Side-chain changes at an antibody interface with HypA

The surface of HypA, an archaeal hydrogenase maturation factor, that this antibody Fv covers is mostly one face of a helix near the N-terminus, together with nearby loops and a short stretch of strand. Computation, not measurement, supplies every structure and outcome described here.

The target sequence is: MIHELQIASNLMQAVLEAAAGYDGVKKVEEVHLSIGRLTFVGEEQLRFCWQAVTEERELLKGSKLVISEEEVKVKCTSCGYQGDLEVKEDPLYHYMLPAFACPGCGSKVEIESGMGIMVRNVKLMVEDPEDDGDG

The starting Fv is: VH: EVQLVESGGDLVKPGGSLKLSCAASGFTFRRFHMSWVRQTPDKRLEWVATISMLDGSTYYPDSVKGRFTISRDNAKNTLYLQMSSLKSEDSAMYYCARMPVPQRDDPPYWGQGTLVTVSA VL: DIVMTQSPSSLTVTAGEKVTMSCTSSQSLNLFGLGRNYLTWYQQKPGQPPKVLIYWASTRASGVPDRFTGSGSGTDFTLTISSVQAEDLAVYYCQNIRIDSGTFGGGTKLELK

In silico complex, binder last:
């Protein structure tokens, strides 16, 4: 099962639910995502899956994912380090999380960012309820 | 006051068909996702169908997919459930439900139910 | 379909005790930082239809006493009754309320000693 396909399907439903709060939505044009590096999401694979799951939904057909990467930020409660952590790629990373050690002292760190997938905003086209001639 | 009033429940034979209706009032019907849920005689609650307010997309569990069709008429403020190829395990109290929407404060709401009995 | 699992299947407690029951989903009900957990708790008293107790995992419905608290996020949710009353004798159900799935847990029956 493709991890990105499941993410794309769930994202489609979340975007539809968010759009339900607005009256007169005609189309979703763009979905702006922040994707944490620790999610192991392939950006190109996600875009492909997004096109596939949205193709038969007129509200979403032709919409684009605008993706930004969320950096890994950590906090070490032992020495007070707070900052970046370089994520080393391992051939087995798809089913194992990397070990996380403080670059300053080697102690266990707490992850503050880099593990989420967040919708930052959605660009919508809404139907104008009045004919103002803007065309 | 929000009201959901189901009707159309009846006694039917296996293999038969039945159409349920749900009359909605007291809220802007077209702005809500709507669903049917049921409670079987052994008190299990089961989701039956959902219809989106956005584009009319419909969703079903595998147990009823291909046999049941949810639909809505926004001009009449009415939700429908067309049931076909009915089985004894479809016997239940069927409820019409208004689903909450994430960016609004409207709570979910259930109707009073309509009884469907499938028996030889 | 998203599988909803409730535990325990039944509880027997003394009035005034704190009660906690669990609901777990096979997929996350917190969709992409949109601020909501797609979970509803219901209370069904004997001979009555189910009543909405808590929606969005933690928002009490109108008229629900403060002793009822919903908590949790993602896949793990908890209903807590801080001091059980005799009127709380019921079966409690959770439901995934995502638009593409509306599956229920099997229920937790609350009984008083």
């Amino acid at each position: 099962m493709i991890h990105e396909l499941q993410i794309a399907s769930n994202l489609m439903q979340a975007v539809l639910e968010a759009a339900a709060g607005y009256d007169g939505v005609k189309k979703v044009e763009e979905v702006h995502l922040s994707i944490g590096r620790l999610t192991f999401v392939g950006e190109e694979q996600l875009r492909f899956c997004w096109q596939a799951v949205t193709e038969e939904r007129e509200l979403l057909k032709g919409s684009k994912l605008v993706i930004s990467e969320e950096e890994v930020k950590v906090k070490c409660t032992s020495c007070g380090y707070q900052g970046d952590l370089e994520v080393k790629e391992d051939p087995l990373y798809h089913y194992m999380l990397p070990a996380f050690a403080c670059p300053g002292c080697g102690s266990k760190v707490e992850i503050e960012s880099g593990m989420g997938i967040m919708v930052r905003n959605v660009k919508l086209m809404v139907e104008d309820p009045e004919d103002d001639g803007d065309g | 006051e929000v009201q959901l009033v189901e009707s159309g429940g009846d006694l039917v034979k296996p293999g038969g068909s039945l159409k349920l209706s749900c009359a909605a009032s007291g809220f802007t019907f077209r702005r809500f996702h709507m669903s049917w849920v049921r409670q079987t005689p052994d008190k299990r609650l089961e989701w039956v169908a959902t219809i989106s307010m956005l584009d009319g997309s419909t969703y079903y569990p595998d147990s009823v997919k291909g046999r049941f069709t949810i639909s809505r008429d926004n001009a009449k403020n009415t939700l429908y459930l067309q049931m076909s190829s009915l089985k004894s395990e479809d016997s239940a109290m069927y409820y019409c439900a208004r689903m909450p929407v994430p960016q609004r404060d409207d709570p979910p709401y259930w109707g009073q139910g309509t009884l469907v009995t499938v028996s030889a | 379909d998203i599988v909803m699992t409730q535990s325990p299947s039944s509880l027997t407690v003394t009035a005034g005790e704190k009660v906690t029951m669990s609901c777990t989903s096979s997929q996350s009900l917190n969709l992409f930082g949109l601020g909501r957990n797609y979970l509803t708790w219901y209370q069904q008293k004997p001979g009555q239809p189910p009543k909405v107790l808590i929606y969005w995992a933690s928002t009490r419905a109108s008229g629900v006493p403060d002793r009822f608290t919903g908590s949790g996020s993602g896949t793990d949710f908890t209903l807590t009754i801080s001091s059980v009353q005799a009127e709380d004798l019921a079966v409690y159900y959770c439901q995934n309320i995502r638009i593409d799935s509306g599956t229920f847990g099997g229920g937790t029956k609350l009984e008083l000693k």

Numbering runs sequentially along each chain and follows no antibody scheme. Binder residues are labelled heavy-chain or light-chain, and all others belong to HypA. Each candidate is built on the working design, the best found so far, and compared with it.

The first candidate changes D to G at heavy-chain position 55 and D to E at light-chain position 100. The former aspartate makes a salt bridge with R57, and the latter rests against Q13. This variant is predicted to be a far weaker binder than the working design. It has no reliable modelled pose. Losing the salt bridge is a plausible cause, but the two changes cannot be separated.

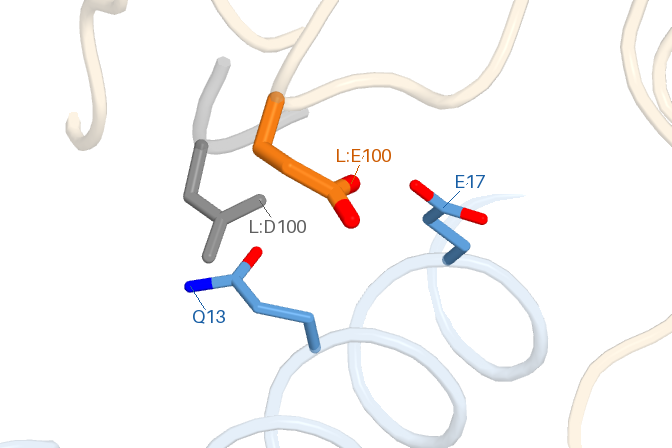
D to E at light-chain position 100 beside Q13 and E17, with the old side chain gray, the new one orange and target residues blue. Dashes in these pictures mark polar contacts in a single prediction; some don't hold up in repeat predictions, and the text doesn't count them.

The next changes M to H at heavy-chain position 53, in CDR-H2, where methionine lies against A20. Computationally, it binds comparably to the working design. Histidine keeps that contact and hydrogen-bonds to the A20 backbone, but the heavy-chain D55 salt bridge disappears, perhaps cancelling the gain.

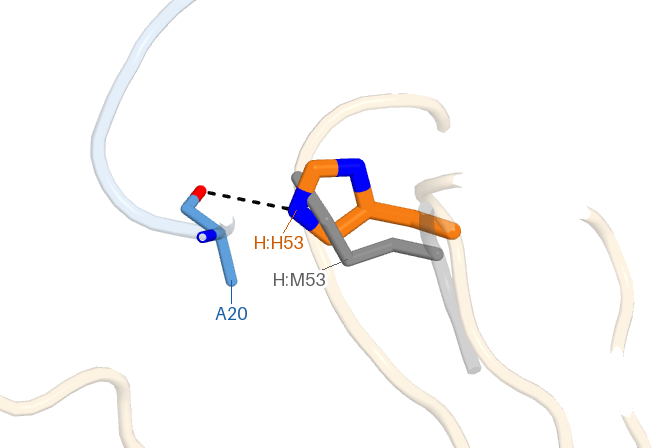
M to H at heavy-chain position 53, with target A20.

A CDR-H3 candidate changes V to L at heavy-chain position 101, which also touches A20. Predicted binding is flat. The larger leucine finds no new partner, and hydrogen bonds from heavy-chain Y59 to Q13 and heavy-chain R104 to A20 are lost.

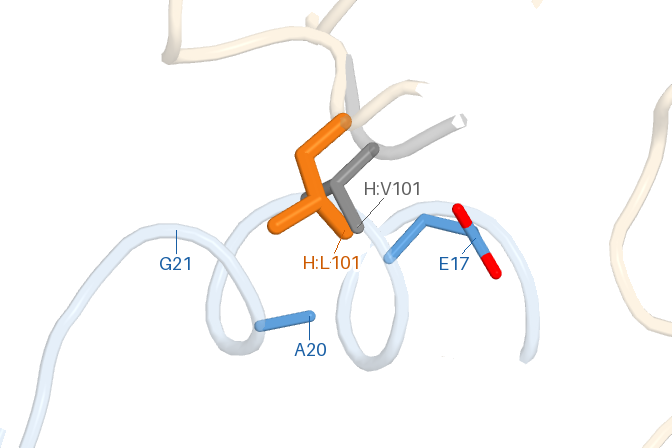
V to L at heavy-chain position 101, with target E17, A20 and G21.

Another candidate changes D to I at heavy-chain position 55, the salt-bridge partner of R57. In prediction, it underperforms the working design. No dependable pose emerges, but this change stands alone, and both replacements tried here remove the charge, suggesting that R57 favors a carboxylate.

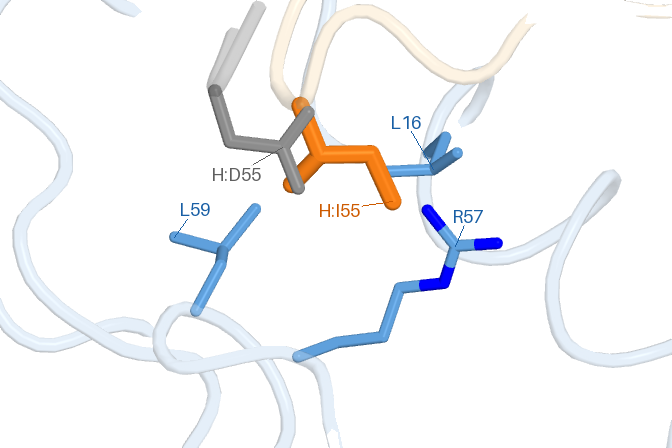
D to I at heavy-chain position 55, with target L16, R57 and L59.

The fifth candidate combines L to I at heavy-chain position 54 with R to H at light-chain position 98. The leucine contacts L16, A19 and A20, while the arginine hydrogen-bonds to N10. Checked in silico, the pair looks like a downgrade. Its pose is too uncertain to read. The shorter histidine might fail to reach N10, though neither change is isolated.

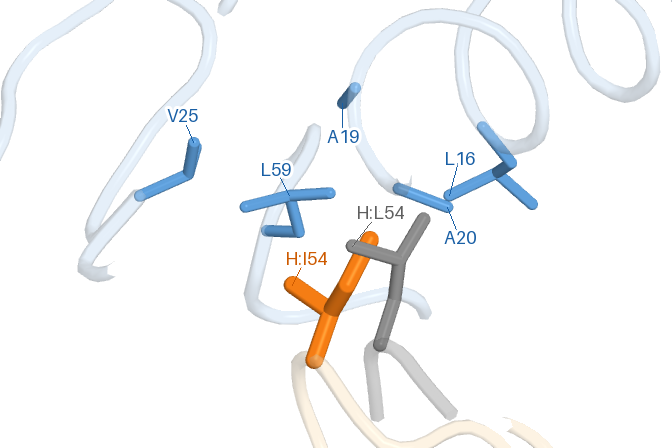
L to I at heavy-chain position 54, with target L16, A19, A20, V25 and L59.

In CDR-L3, a candidate changes I to Y at light-chain position 99, which lies against Q13 and E17. Modelled affinity holds steady. Tyrosine retains only Q13, and heavy-chain S57 and Y59 lose their hydrogen bonds to R57. The contacts do not explain why these losses cost so little.

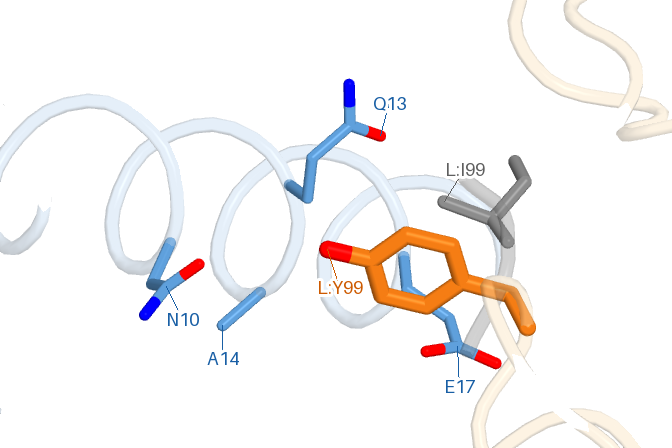
I to Y at light-chain position 99, with target N10, Q13, A14 and E17.

A CDR-L1 candidate changes L to I at light-chain position 31 and F to Y at light-chain position 32. The leucine touches A14; the phenylalanine sits among I7, N10, L11, A14 and I117, and its backbone hydrogen-bonds to that of V119. Predicted binding is no different from the working design's. Isoleucine adds Q13, while tyrosine gives up A14 and the backbone bond but keeps its other partners, which may be enough. Light-chain L34 also loses V119, and heavy-chain Y59 its bond to Q13.

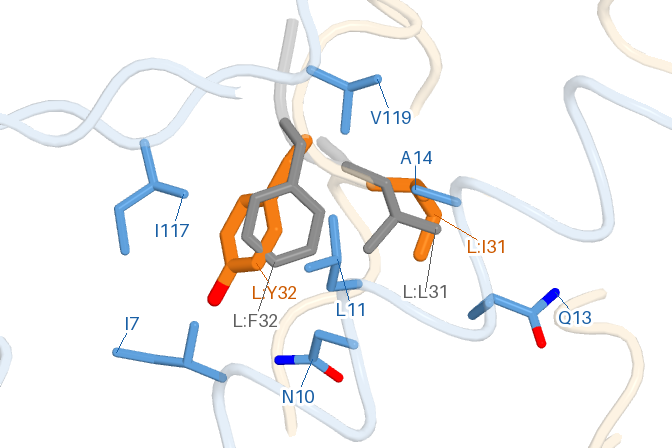
L to I and F to Y at light-chain positions 31 and 32, with target I7, N10, L11, Q13, A14, I117 and V119.

The following candidate changes only L to M at light-chain position 31, the neighbor of A14. It is computed to bind about as well as the working design. Methionine reaches both Q13 and A14, so the extra contact appears to be worth little.

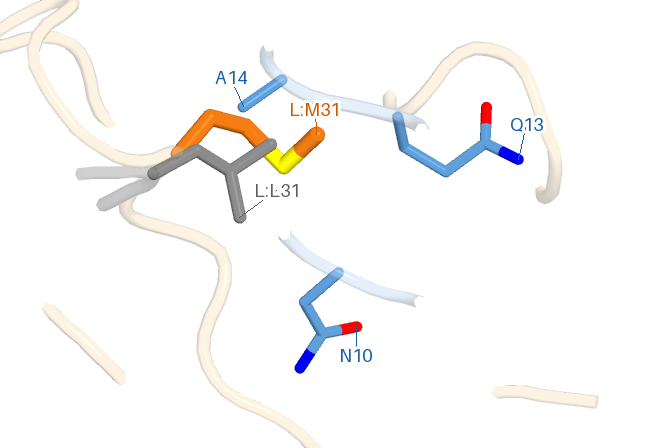
L to M at light-chain position 31, with target N10, Q13 and A14.

Next comes R to Q at heavy-chain position 104, where arginine hydrogen-bonds to the A20 backbone. The prediction is for level binding. Glutamine only grazes G21, while heavy-chain Q103 gains contacts with G21 and Y22. The bond seems dispensable, or is offset by this shift.

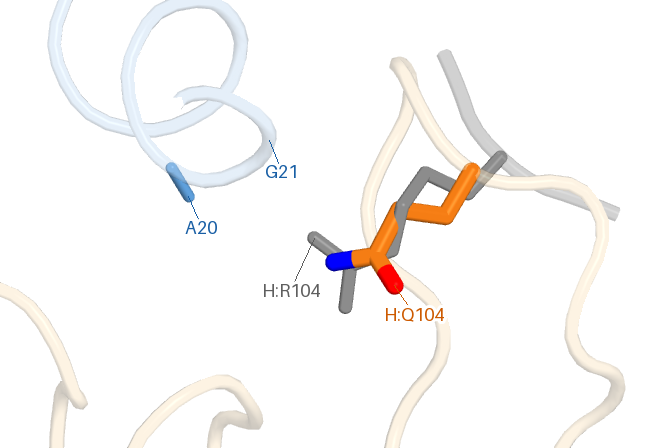
R to Q at heavy-chain position 104, with target A20 and G21.

The tenth candidate changes Y to F at light-chain position 38, whose ring lies against E17. It is predicted to outbind the working design, and the change is carried forward. Phenylalanine keeps the contact, although light-chain F32 loses I7 and light-chain L34 loses V119. The contacts offer no clear explanation; possibly the hydroxyl was costly to shield from water without a bonding partner on the target.

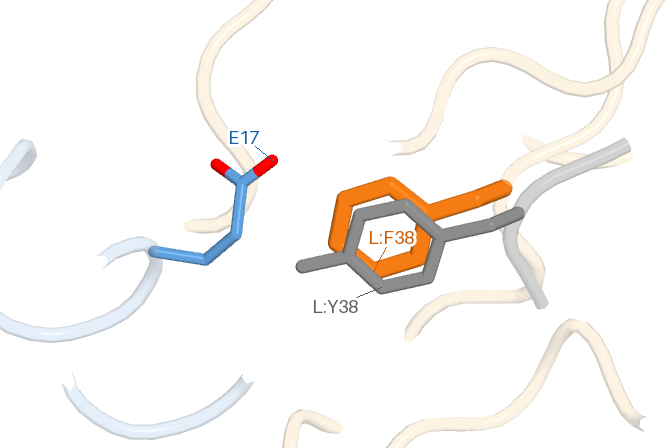
Y to F at light-chain position 38, with target E17.

The same site then changes from F to L at light-chain position 38, replacing the ring beside E17. In silico, the effect looks neutral, so phenylalanine stays. Leucine makes no lasting target contact, but heavy-chain D55 gains L59 and light-chain F32 regains I7. Absence of the hydroxyl may therefore matter more than the ring.

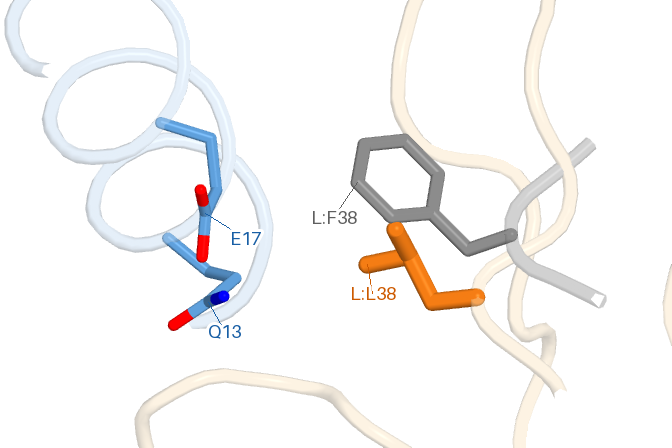
F to L at light-chain position 38, with target Q13 and E17.

In CDR-H1, a candidate changes T to G at heavy-chain position 28, which has no persistent target contact. Computed affinity stays about the same. Glycine makes none either, and the loss of the salt bridge from heavy-chain R30 to D23 is apparently tolerated.

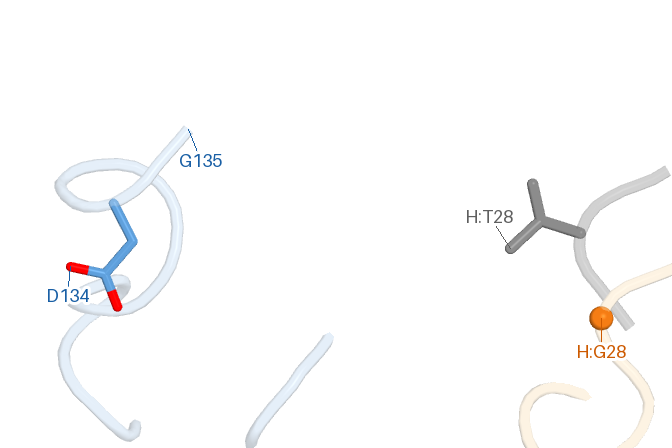
T to G at heavy-chain position 28, with target D134 and G135.

Another changes M to R at heavy-chain position 53, where methionine still touches A20. This variant is predicted to be a stronger binder and becomes the working design. Arginine keeps the contact, hydrogen-bonds to the backbones of A20 and Y22, and forms a salt bridge with D23. Heavy-chain R104 loses its bond to A20, and light-chain F32 recovers I7. Exposed carbonyls at a helix's C-terminal end suit a positive group, and arginine's reach and charge probably supply what histidine did not.

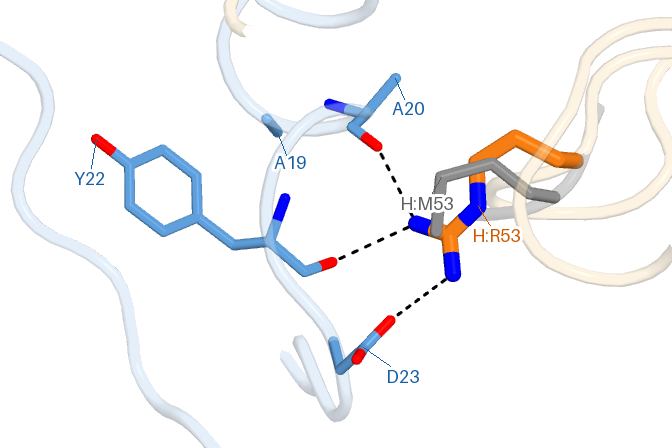
M to R at heavy-chain position 53, with target A19, A20, Y22 and D23.

A further candidate pairs L to I at heavy-chain position 54 with P to L at heavy-chain position 102. The leucine now contacts L16, A19, V25 and L59, and the proline touches E17. Computationally, the pair binds more favorably than the working design, and both changes are kept. Isoleucine adds A20 and the new leucine adds A18, while heavy-chain Q103 leaves A18 and G21 and light-chain L34 regains V119. Fuller nonpolar coverage of the helix may be responsible, though neither change can be credited alone. The result also casts suspicion on the light-chain histidine in the fifth candidate, albeit in a different background.

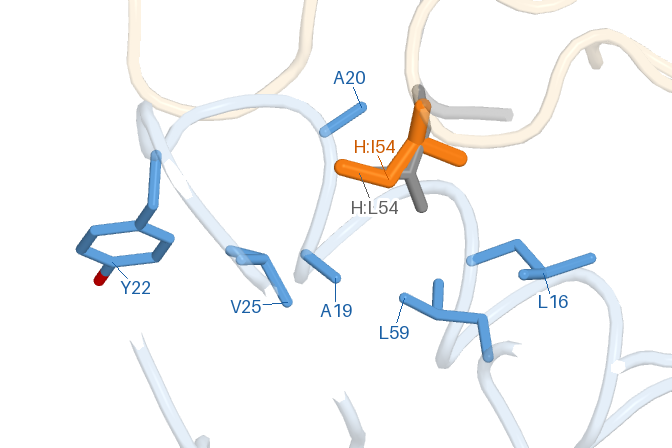
L to I at heavy-chain position 54, with target L16, A19, A20, Y22, V25 and L59.

A light-chain candidate changes L to F at position 31 and D to Y at position 100, which touch A14 and Q13 respectively. Predicted binding is down. Both rings contact Q13 and phenylalanine retains A14, but hydrogen bonds from heavy-chain H33 to E17 and light-chain R98 to N10 vanish. The added bulk may displace these polar pairs, though either ring could be responsible.

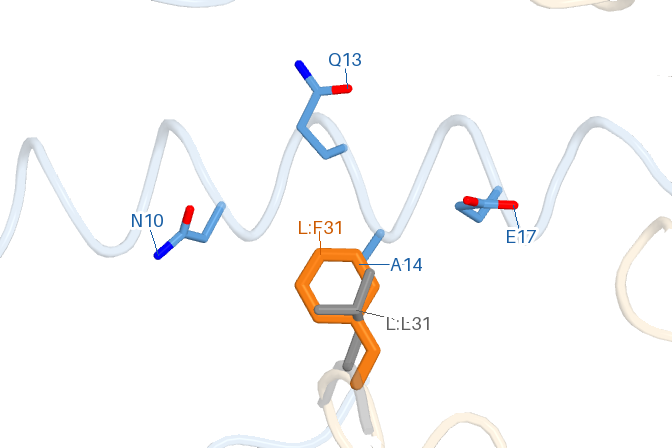
L to F at light-chain position 31, with target N10, Q13, A14 and E17.

The best design overall thus carries light-chain F38 and heavy-chain R53, I54 and L102. It is predicted to bind far better than the starting Fv, with moderate confidence in the modelled interface.

Its sequence is: VH: EVQLVESGGDLVKPGGSLKLSCAASGFTFRRFHMSWVRQTPDKRLEWVATISRIDGSTYYPDSVKGRFTISRDNAKNTLYLQMSSLKSEDSAMYYCARMPVLQRDDPPYWGQGTLVTVSA VL: DIVMTQSPSSLTVTAGEKVTMSCTSSQSLNLFGLGRNFLTWYQQKPGQPPKVLIYWASTRASGVPDRFTGSGSGTDFTLTISSVQAEDLAVYYCQNIRIDSGTFGGGTKLELK

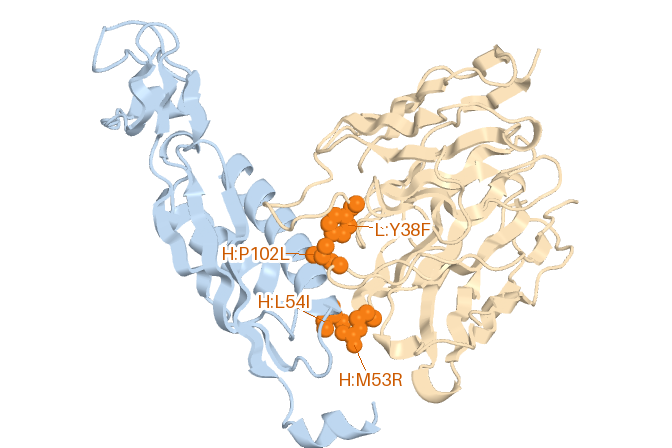
The final complex, with the target pale blue, the binder pale orange and side chains that differ from the start as orange spheres.

The predictions favor a binder that covers HypA's nonpolar patches and pairs with the polar groups around them. At the helix end, they favor arginine at heavy-chain position 53 for A20, Y22 and D23, and aspartate at heavy-chain position 55 for R57. Branched nonpolar side chains at heavy-chain positions 54 and 102 suit the patch around L16 and the helix face at A18. An aromatic ring at light-chain position 32 covers I7, L11 and I117, and light-chain position 38 does best with a nonpolar residue. Heavy-chain H33 and light-chain R98 appear worth keeping for their hydrogen bonds to E17 and N10. The things to avoid are losing the acid opposite R57, restoring the hydroxyl at light-chain position 38, and placing rings at light-chain positions 31 and 100 together.